Student: The target is a bacterial DUF2283 domain-containing protein.

Target sequence: MAKTLAVTQFIREVCEAAPYLKRLPSHHLWIDYDKEADTLYVSFERPQRATDSVLRDDNVLLRYRGKKLVGITVIGTKPLRIKVNGK

Starting nanobody: QVQLQESGGGLVQAGGSLRLSCKASGIILSDAMTTWYRQAPGKERELVALIEPDGNPATVDSVKGRFTISRDNVQNTVYLEMNNLKPEDTAVYYCNAYVRSIRKHYWGQGTQVTVSS

Predicted starting complex, target first:
Amino acid sequence: MAKTLAVTQFIREVCEAAPYLKRLPSHHLWIDYDKEADTLYVSFERPQRATDSVLRDDNVLLRYRGKKLVGITVIGTKPLRIKVNGK
Amino acid sequence: QVQLQESGGGLVQAGGSLRLSCKASGIILSDAMTTWYRQAPGKERELVALIEPDGNPATVDSVKGRFTISRDNVQNTVYLEMNNLKPEDTAVYYCNAYVRSIRKHYWGQGTQVTVSS
Repeated sequence: MAKTLAVTQFIREVCEAAPYLKRLPSHHLWIDYDKEADTLYVSFERPQRATDSVLRDDNVLLRYRGKKLVGITVIGTKPLRIKVNGK
Repeated sequence: QVQLQESGGGLVQAGGSLRLSCKASGIILSDAMTTWYRQAPGKERELVALIEPDGNPATVDSVKGRFTISRDNVQNTVYLEMNNLKPEDTAVYYCNAYVRSIRKHYWGQGTQVTVSS
């Protein structure tokens, strides 16, 4: 059944990502993928209490408290979706 | 009932300035991440600037120093101040508000900015 194959694929993907996640600067990771926004939120602290943000040209938002990196947000570049219905 | 209305676009000569407004009704912009995007003819939509619910602004490097994003919580409006405009800034500018607690995007209809040489 396609359901079993899909779970196996998810396991493989998580295992492939694990070495990179272990290298991040925090022992605690909160990862939330917002499918509607196509945006990946990675928090190293909760709450972040960010005081500064830096937006890179590749749409990666770096969130800081003082000089400490407290989160990374990877913003998708999906085509613009607008409400066209009556305008 | 949620609406975002962009305004302030128009035709301007290179080196000029414009201030875009994104006025919201039906949501409170201090609860949202508000983002300005632009799309030039034949090009992909690109992110230009954002302001977070907590008021932290950010702009992409290509417009840093020329564009400033800000929010007026009383008027429930986000602004994009555009200075020293260049022909390559010509695009339709769109406002997006994302309310993360309910995972909903709201989009305006866009406002045209045309910078002549």

Tutor: All structures and outcomes here are computed predictions, untested by experiment.

Student: Numbering sequentially along each chain, the first variant combines N56L in CDR2 with V99I in CDR3. What happens?

Tutor: The binder's Asn56 hydrogen-bonds to the backbone of target Ala50 and rests against Thr51 and Asp52, while its Val99 makes no steady contact. Predicted affinity is higher, so this becomes the baseline. Leu56 lies against all three target residues, and Ile99 stays uninvolved. Nonpolar packing may outweigh the lost hydrogen bond, though the pair prevents crediting either substitution alone.

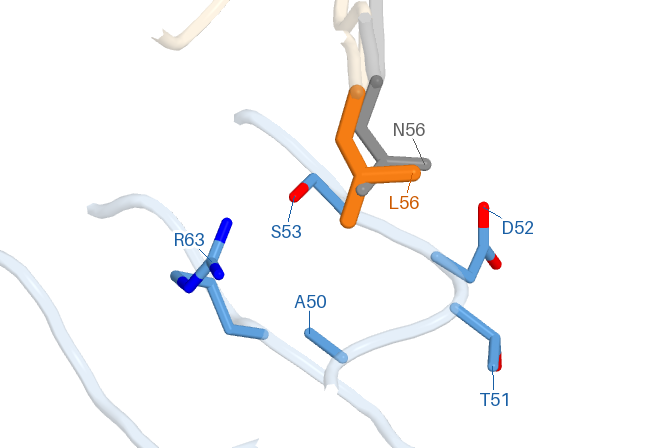
N56L near target Ala50, Thr51 and Asp52, with the old side chain gray, the new one orange and target residues blue. Dashes in these pictures mark polar contacts in a single prediction; only those that persist from model to model count as bonds in the text.

Student: What about Y98P, in CDR3?

Tutor: Tyr98 hydrogen-bonds to target Asp34 and also touches Glu36 and Ala37. The variant is predicted to bind more tightly and is carried forward. Pro98 only grazes Ala37, while binder Met33 gains contact with target Ile75. Proline restricts the backbone, so it may favor a useful loop shape.

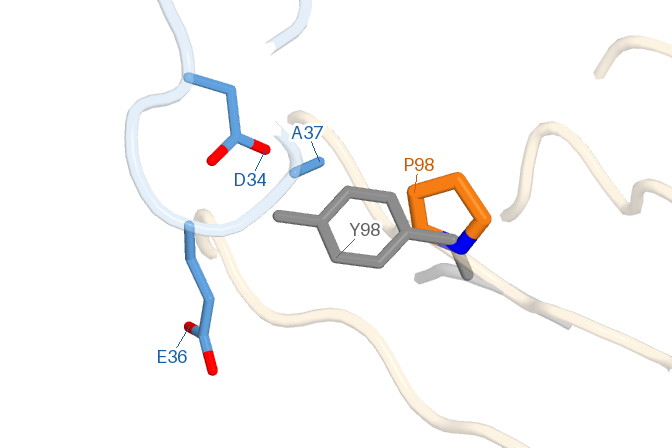
Y98P with target Asp34, Glu36 and Ala37.

Student: And L56Y with A58Y, both in CDR2?

Tutor: Leu56 covers target Ala50 through Asp52, and Ala58 sits against target Ser53 and Leu55. This ranks far worse, and the baseline stays. No reliable binding arrangement emerges. Two aromatic rings may crowd this stretch, but either could be responsible.

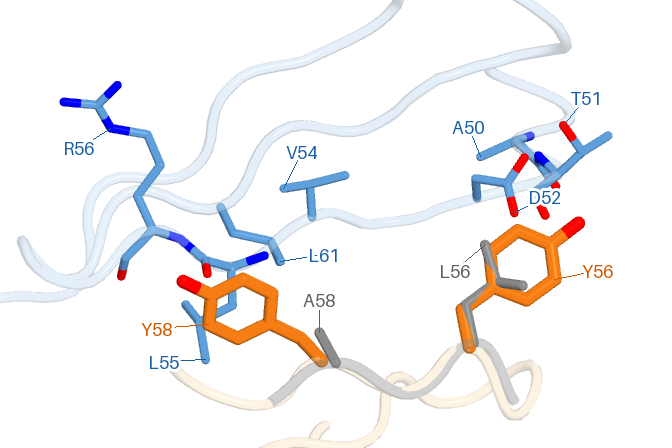
L56Y and A58Y laid onto the baseline's pose, near target Ala50, Thr51, Asp52 and Leu55.

Student: How does H105Q fare?

Tutor: His105, in CDR3, touches target Glu36. The substitution is predicted to boost binding and joins the baseline. Gln105 keeps that contact, reaches neighboring Ala37 and hydrogen-bonds to the Glu36 backbone. Its flexible amide plausibly fits this target loop better than a ring does.

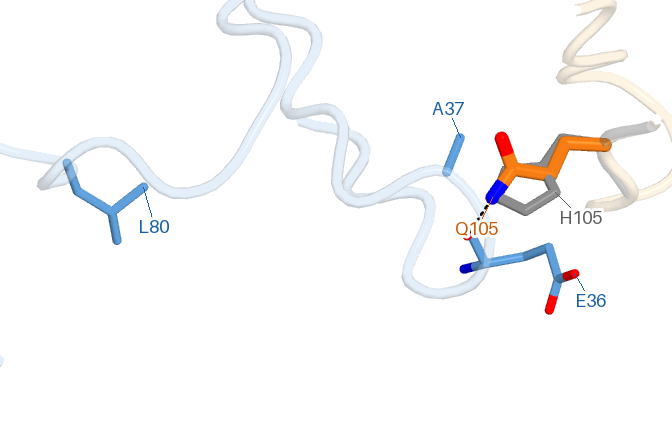
H105Q beside target Glu36 and Ala37.

Student: What does L56E do?

Tutor: It replaces the leucine lying along target Ala50, Thr51 and Asp52. Predicted affinity is much lower. Glu56 packs only against Thr51 and brings its negative charge close to Asp52, so repulsion probably compounds the lost packing.

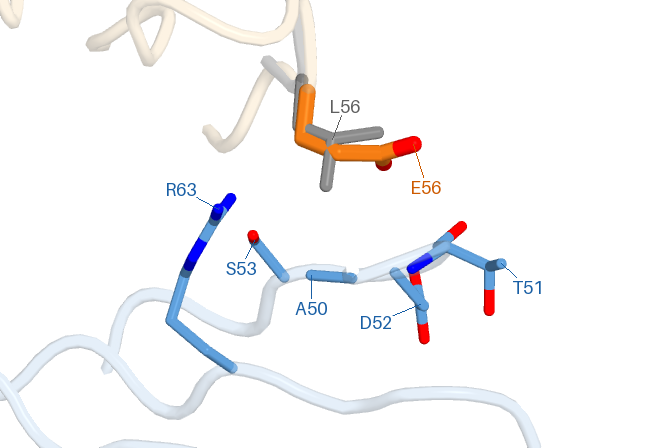
L56E with target Ala50, Thr51 and Asp52.

Student: And L56S at the same position?

Tutor: Again leucine's contacts with target Ala50 through Asp52 are at stake. The variant is predicted to bind more weakly. Ser56 hydrogen-bonds to target Ser53 but loses the packing, which suggests that covering this patch matters more than a polar bond.

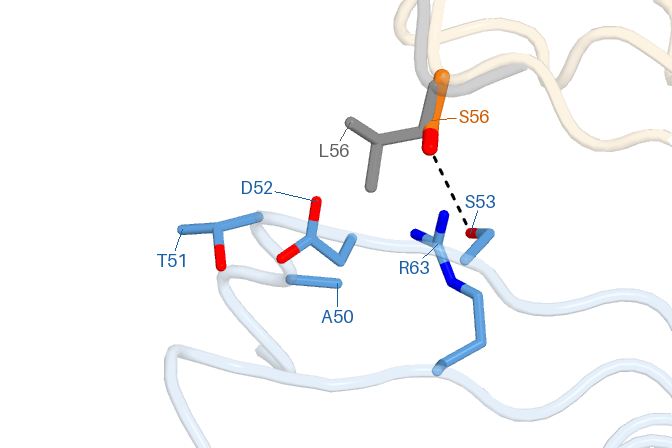
L56S near target Ala50, Thr51, Asp52 and Ser53.

Student: What comes of D54R, in CDR2?

Tutor: Asp54 forms a salt bridge with target Arg63. The substitution is predicted to diminish binding. Arg54 merely brushes target Arg49 and Ala50. Reversing the charge removes the bridge, and a positive side chain probably suits this arginine-bearing area poorly.

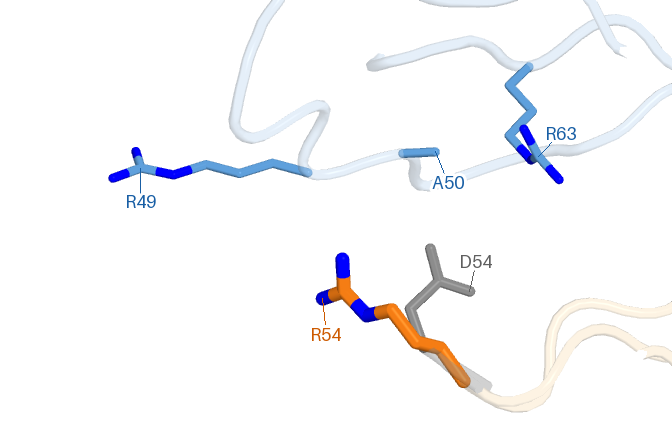
D54R with target Arg49, Ala50 and Arg63.

Student: How about M33P with A58S?

Tutor: Met33, in CDR1, contacts target Ile75, and Ala58 meets target Ser53 and Leu55. The pair ranks far worse, and its placement on the target is uncertain. Proline could distort CDR1, or serine's hydroxyl could sit badly beside Leu55. The effects cannot be separated.

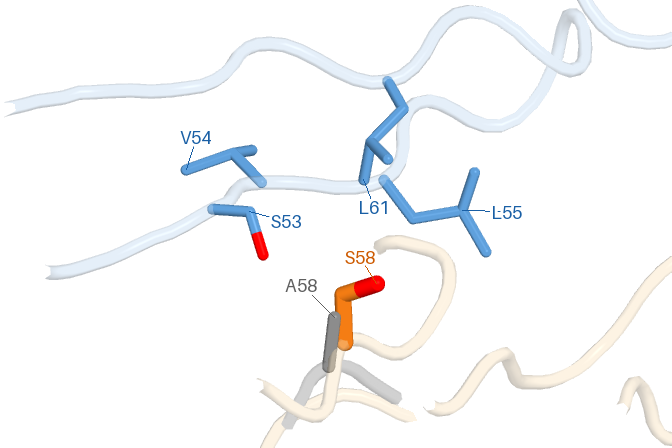
A58S near target Ser53 and Leu55.

Student: And P98F with R100V, both in CDR3?

Tutor: Pro98 scarcely reaches target Ala37, while Arg100 leans on target Tyr41 and forms a salt bridge with Asp32. Predicted affinity is far lower. Phe98 touches target Asp34, Ala37 and Tyr41, and Val100 keeps only Tyr41. The added contacts apparently cannot make up for losing the bridge, proline's rigidity, or both.

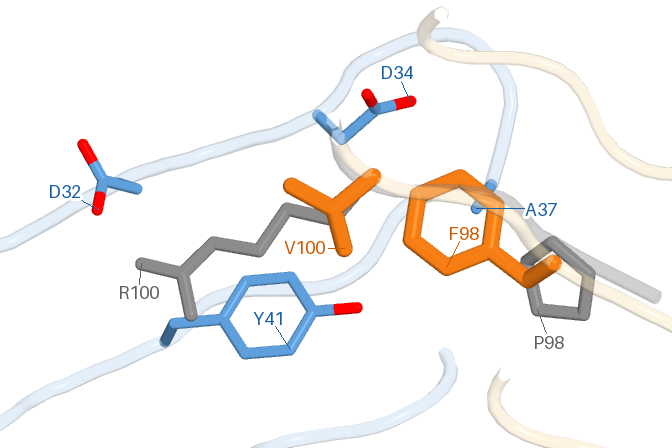
P98F and R100V with target Asp32, Asp34, Ala37 and Tyr41.

Student: What happens with D54E and A58P together?

Tutor: Asp54 pairs with target Arg63, and Ala58 lies against target Ser53 and Leu55. This variant is predicted to bind much more weakly, with no dependable docking. Glutamate preserves the charge, so proline disturbing the backbone is the likelier cause, though glutamate's extra length could matter too.

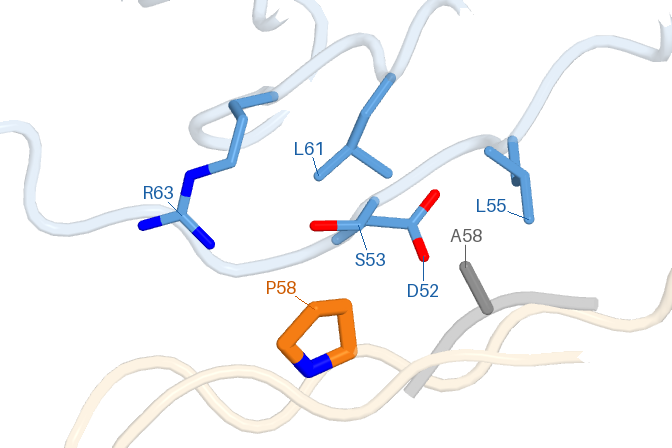
D54E and A58P overlaid on the baseline's pose, showing position 58 near target Ser53, Leu55 and Arg63.

Student: What about R100W alone?

Tutor: Arg100 contacts target Tyr41 and is salt-bridged to Asp32. Tryptophan is predicted to diminish binding sharply. It touches both residues and adds target Asp34, but offers no charge to either aspartate. That suggests the positive charge matters more here than contact area.

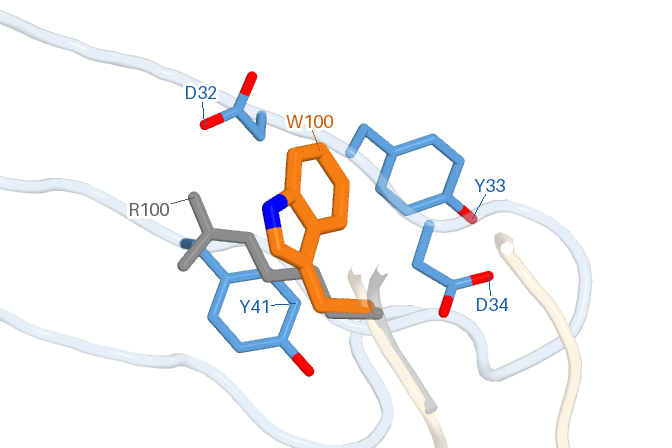
R100W with target Asp32, Asp34 and Tyr41.

Student: How does L50I do?

Tutor: Leu50, in CDR2, rests on target Leu55 and Leu61. Predicted affinity is about the same, so the baseline keeps leucine. Ile50 holds Leu55 but loses Leu61, while binder Ala58 picks up target Val54. A hydrophobic side chain of equal size seems acceptable.

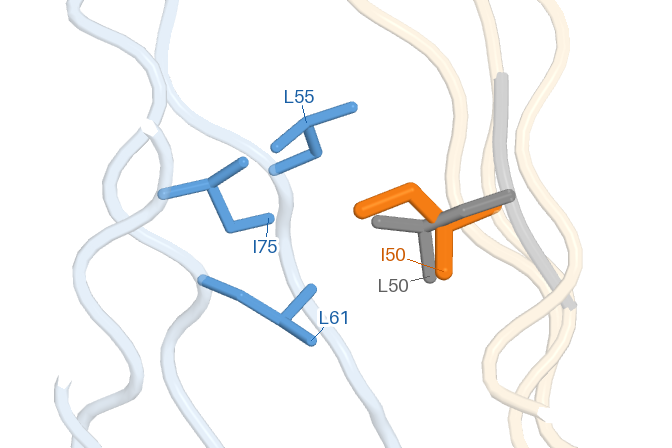
L50I with target Leu55, Leu61 and Ile75.

Student: And L50F?

Tutor: It replaces that same leucine against target Leu55 and Leu61. The variant ranks far worse and cannot be placed with confidence. Phenylalanine is also hydrophobic, so its larger, rigid ring is the probable difficulty.

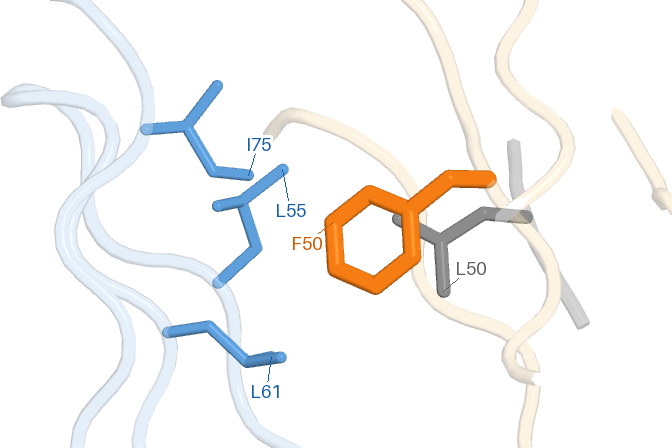
L50F beside target Leu55, Leu61 and Ile75.

Student: What does T59I do?

Tutor: Thr59, in CDR2, makes only glancing contact with target Leu55. The variant ranks about level with the baseline and is not adopted. Ile59 is equally peripheral, which may explain the indifference. Elsewhere, binder Gln105 gains a backbone hydrogen bond to target Glu36, and binder Asp61 loses one to target Asp57.

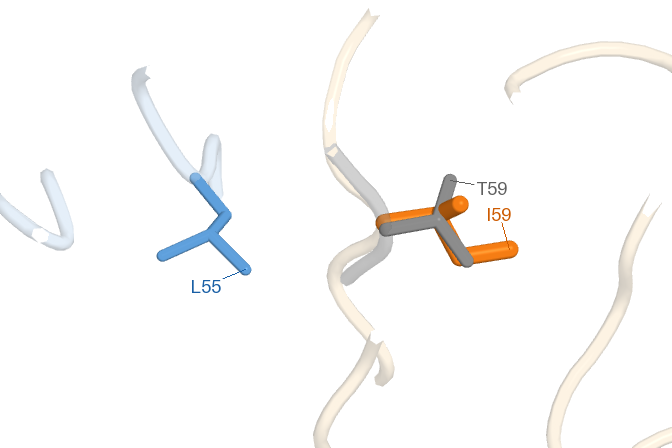
T59I near target Leu55.

Student: How about A58W with R100N?

Tutor: Ala58 sits against target Ser53 and Leu55, and Arg100 engages target Asp32 and Tyr41. Predicted affinity is much lower, and no convincing complex forms. Tryptophan may be too bulky and asparagine lacks the positive charge, so both could contribute.

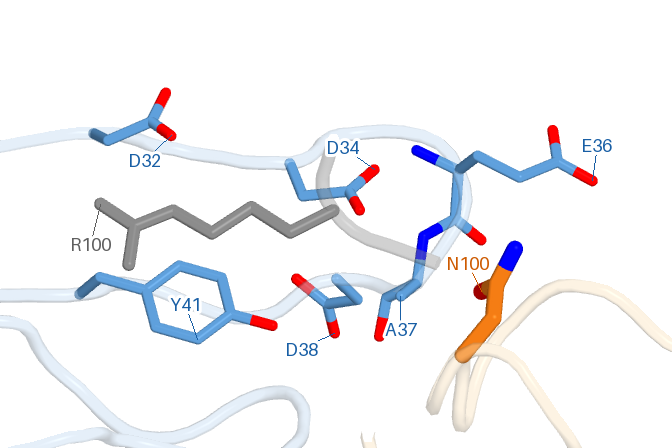
A58W and R100N overlaid on the baseline's pose, showing position 100 near target Asp32, Asp34 and Tyr41.

Student: What about Q105L?

Tutor: Gln105 touches target Glu36 and Ala37 and hydrogen-bonds to the Glu36 backbone. Predicted binding is essentially unchanged, and glutamine stays. Leu105 retains only the packing against Glu36. The hydrogen bond therefore looks dispensable, and the contacts don't fully explain glutamine's advantage over histidine.

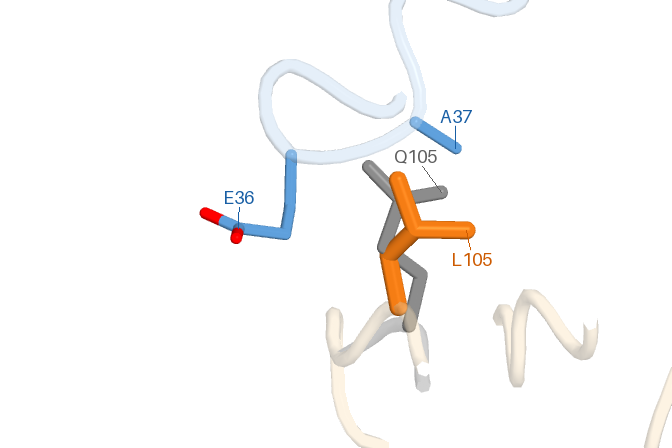
Q105L with target Glu36 and Ala37.

Student: And A58L by itself?

Tutor: Alanine's methyl group lies against target Ser53 and Leu55. The variant is predicted to bind far more weakly, with no trustworthy placement. This isolates position 58, and since leucine is also nonpolar, the likely problem is lack of room. Crowding would fit the tyrosine and tryptophan variants too, though it hardly explains the serine one.

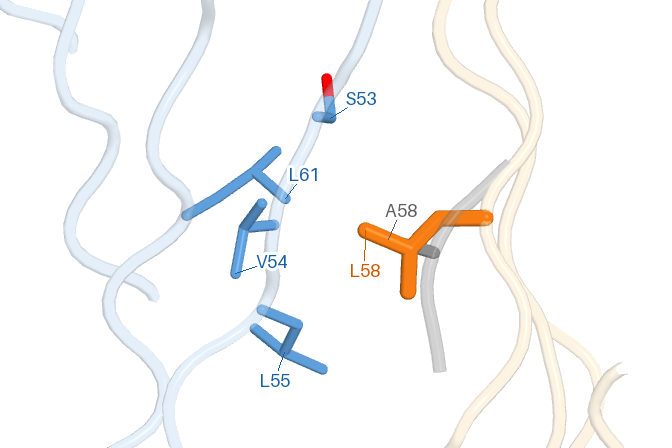
A58L near target Ser53, Val54, Leu55 and Leu61.

Student: What happens with L50Y and L56N?

Tutor: Leu50 contacts target Leu55 and Leu61, while Leu56 covers target Ala50 through Asp52. The pair ranks far worse, and its docking is unresolved. The starting design docks with Asn56, whereas Phe50 alone disrupts the prediction, so the ring of Tyr50 is the stronger suspect.

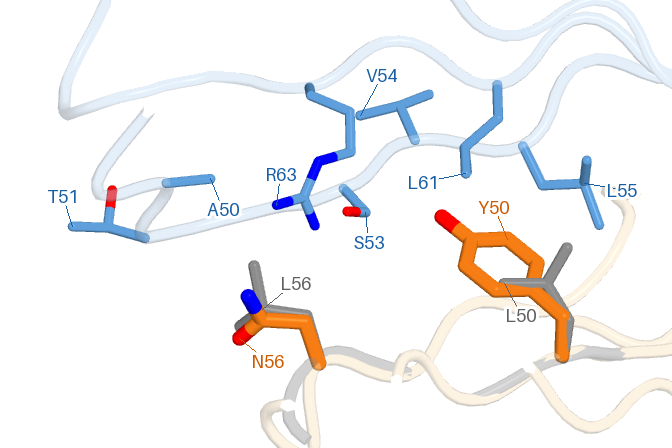
L50Y and L56N laid onto the baseline's pose, near target Ala50, Thr51, Leu55 and Leu61.

Student: Which design is best overall?

Tutor: The one carrying N56L, Y98P, V99I and H105Q. It ranks far better than the start, with moderate confidence in its predicted interface.

Final sequence: QVQLQESGGGLVQAGGSLRLSCKASGIILSDAMTTWYRQAPGKERELVALIEPDGLPATVDSVKGRFTISRDNVQNTVYLEMNNLKPEDTAVYYCNAPIRSIRKQYWGQGTQVTVSS

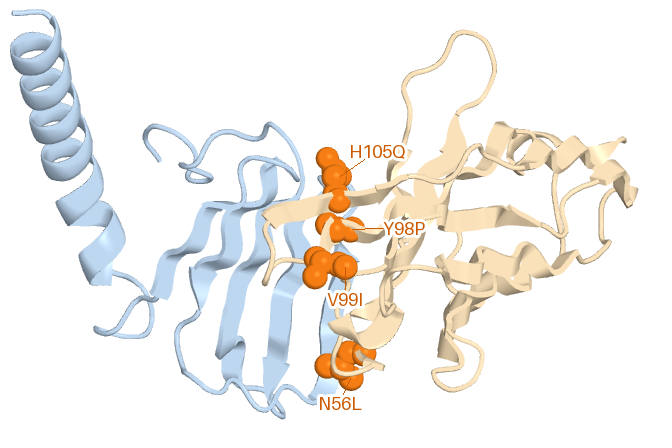
The final complex, with the target pale blue, the binder pale orange and side chains that differ from the start as orange spheres.

Student: What does this target want from a binder?

Tutor: The predictions favor compact nonpolar packing with matched charges nearby. Target Leu55, Leu61 and Ile75 form a hydrophobic patch met by binder Met33, Leu47, Leu50, Ala58 and Val60, of which Leu47 and Val60 are untested framework residues. Binder position 50 suits leucine or isoleucine, 58 does best as alanine, and 56 prefers leucine along target Ala50 through Asp52.

For charges, the predictions favor acidic binder residues facing target Arg63, here Glu52 and Asp54, and basic ones facing target Asp32, here Arg100 and Arg103. In CDR3, proline beats tyrosine at 98 despite touching less, and glutamine or leucine serves at 105.

They disfavor aromatic rings at binder position 50, bulk at 58, serine or a negative charge at 56, a positive charge at 54, and giving up the charge at 100, even for more contact.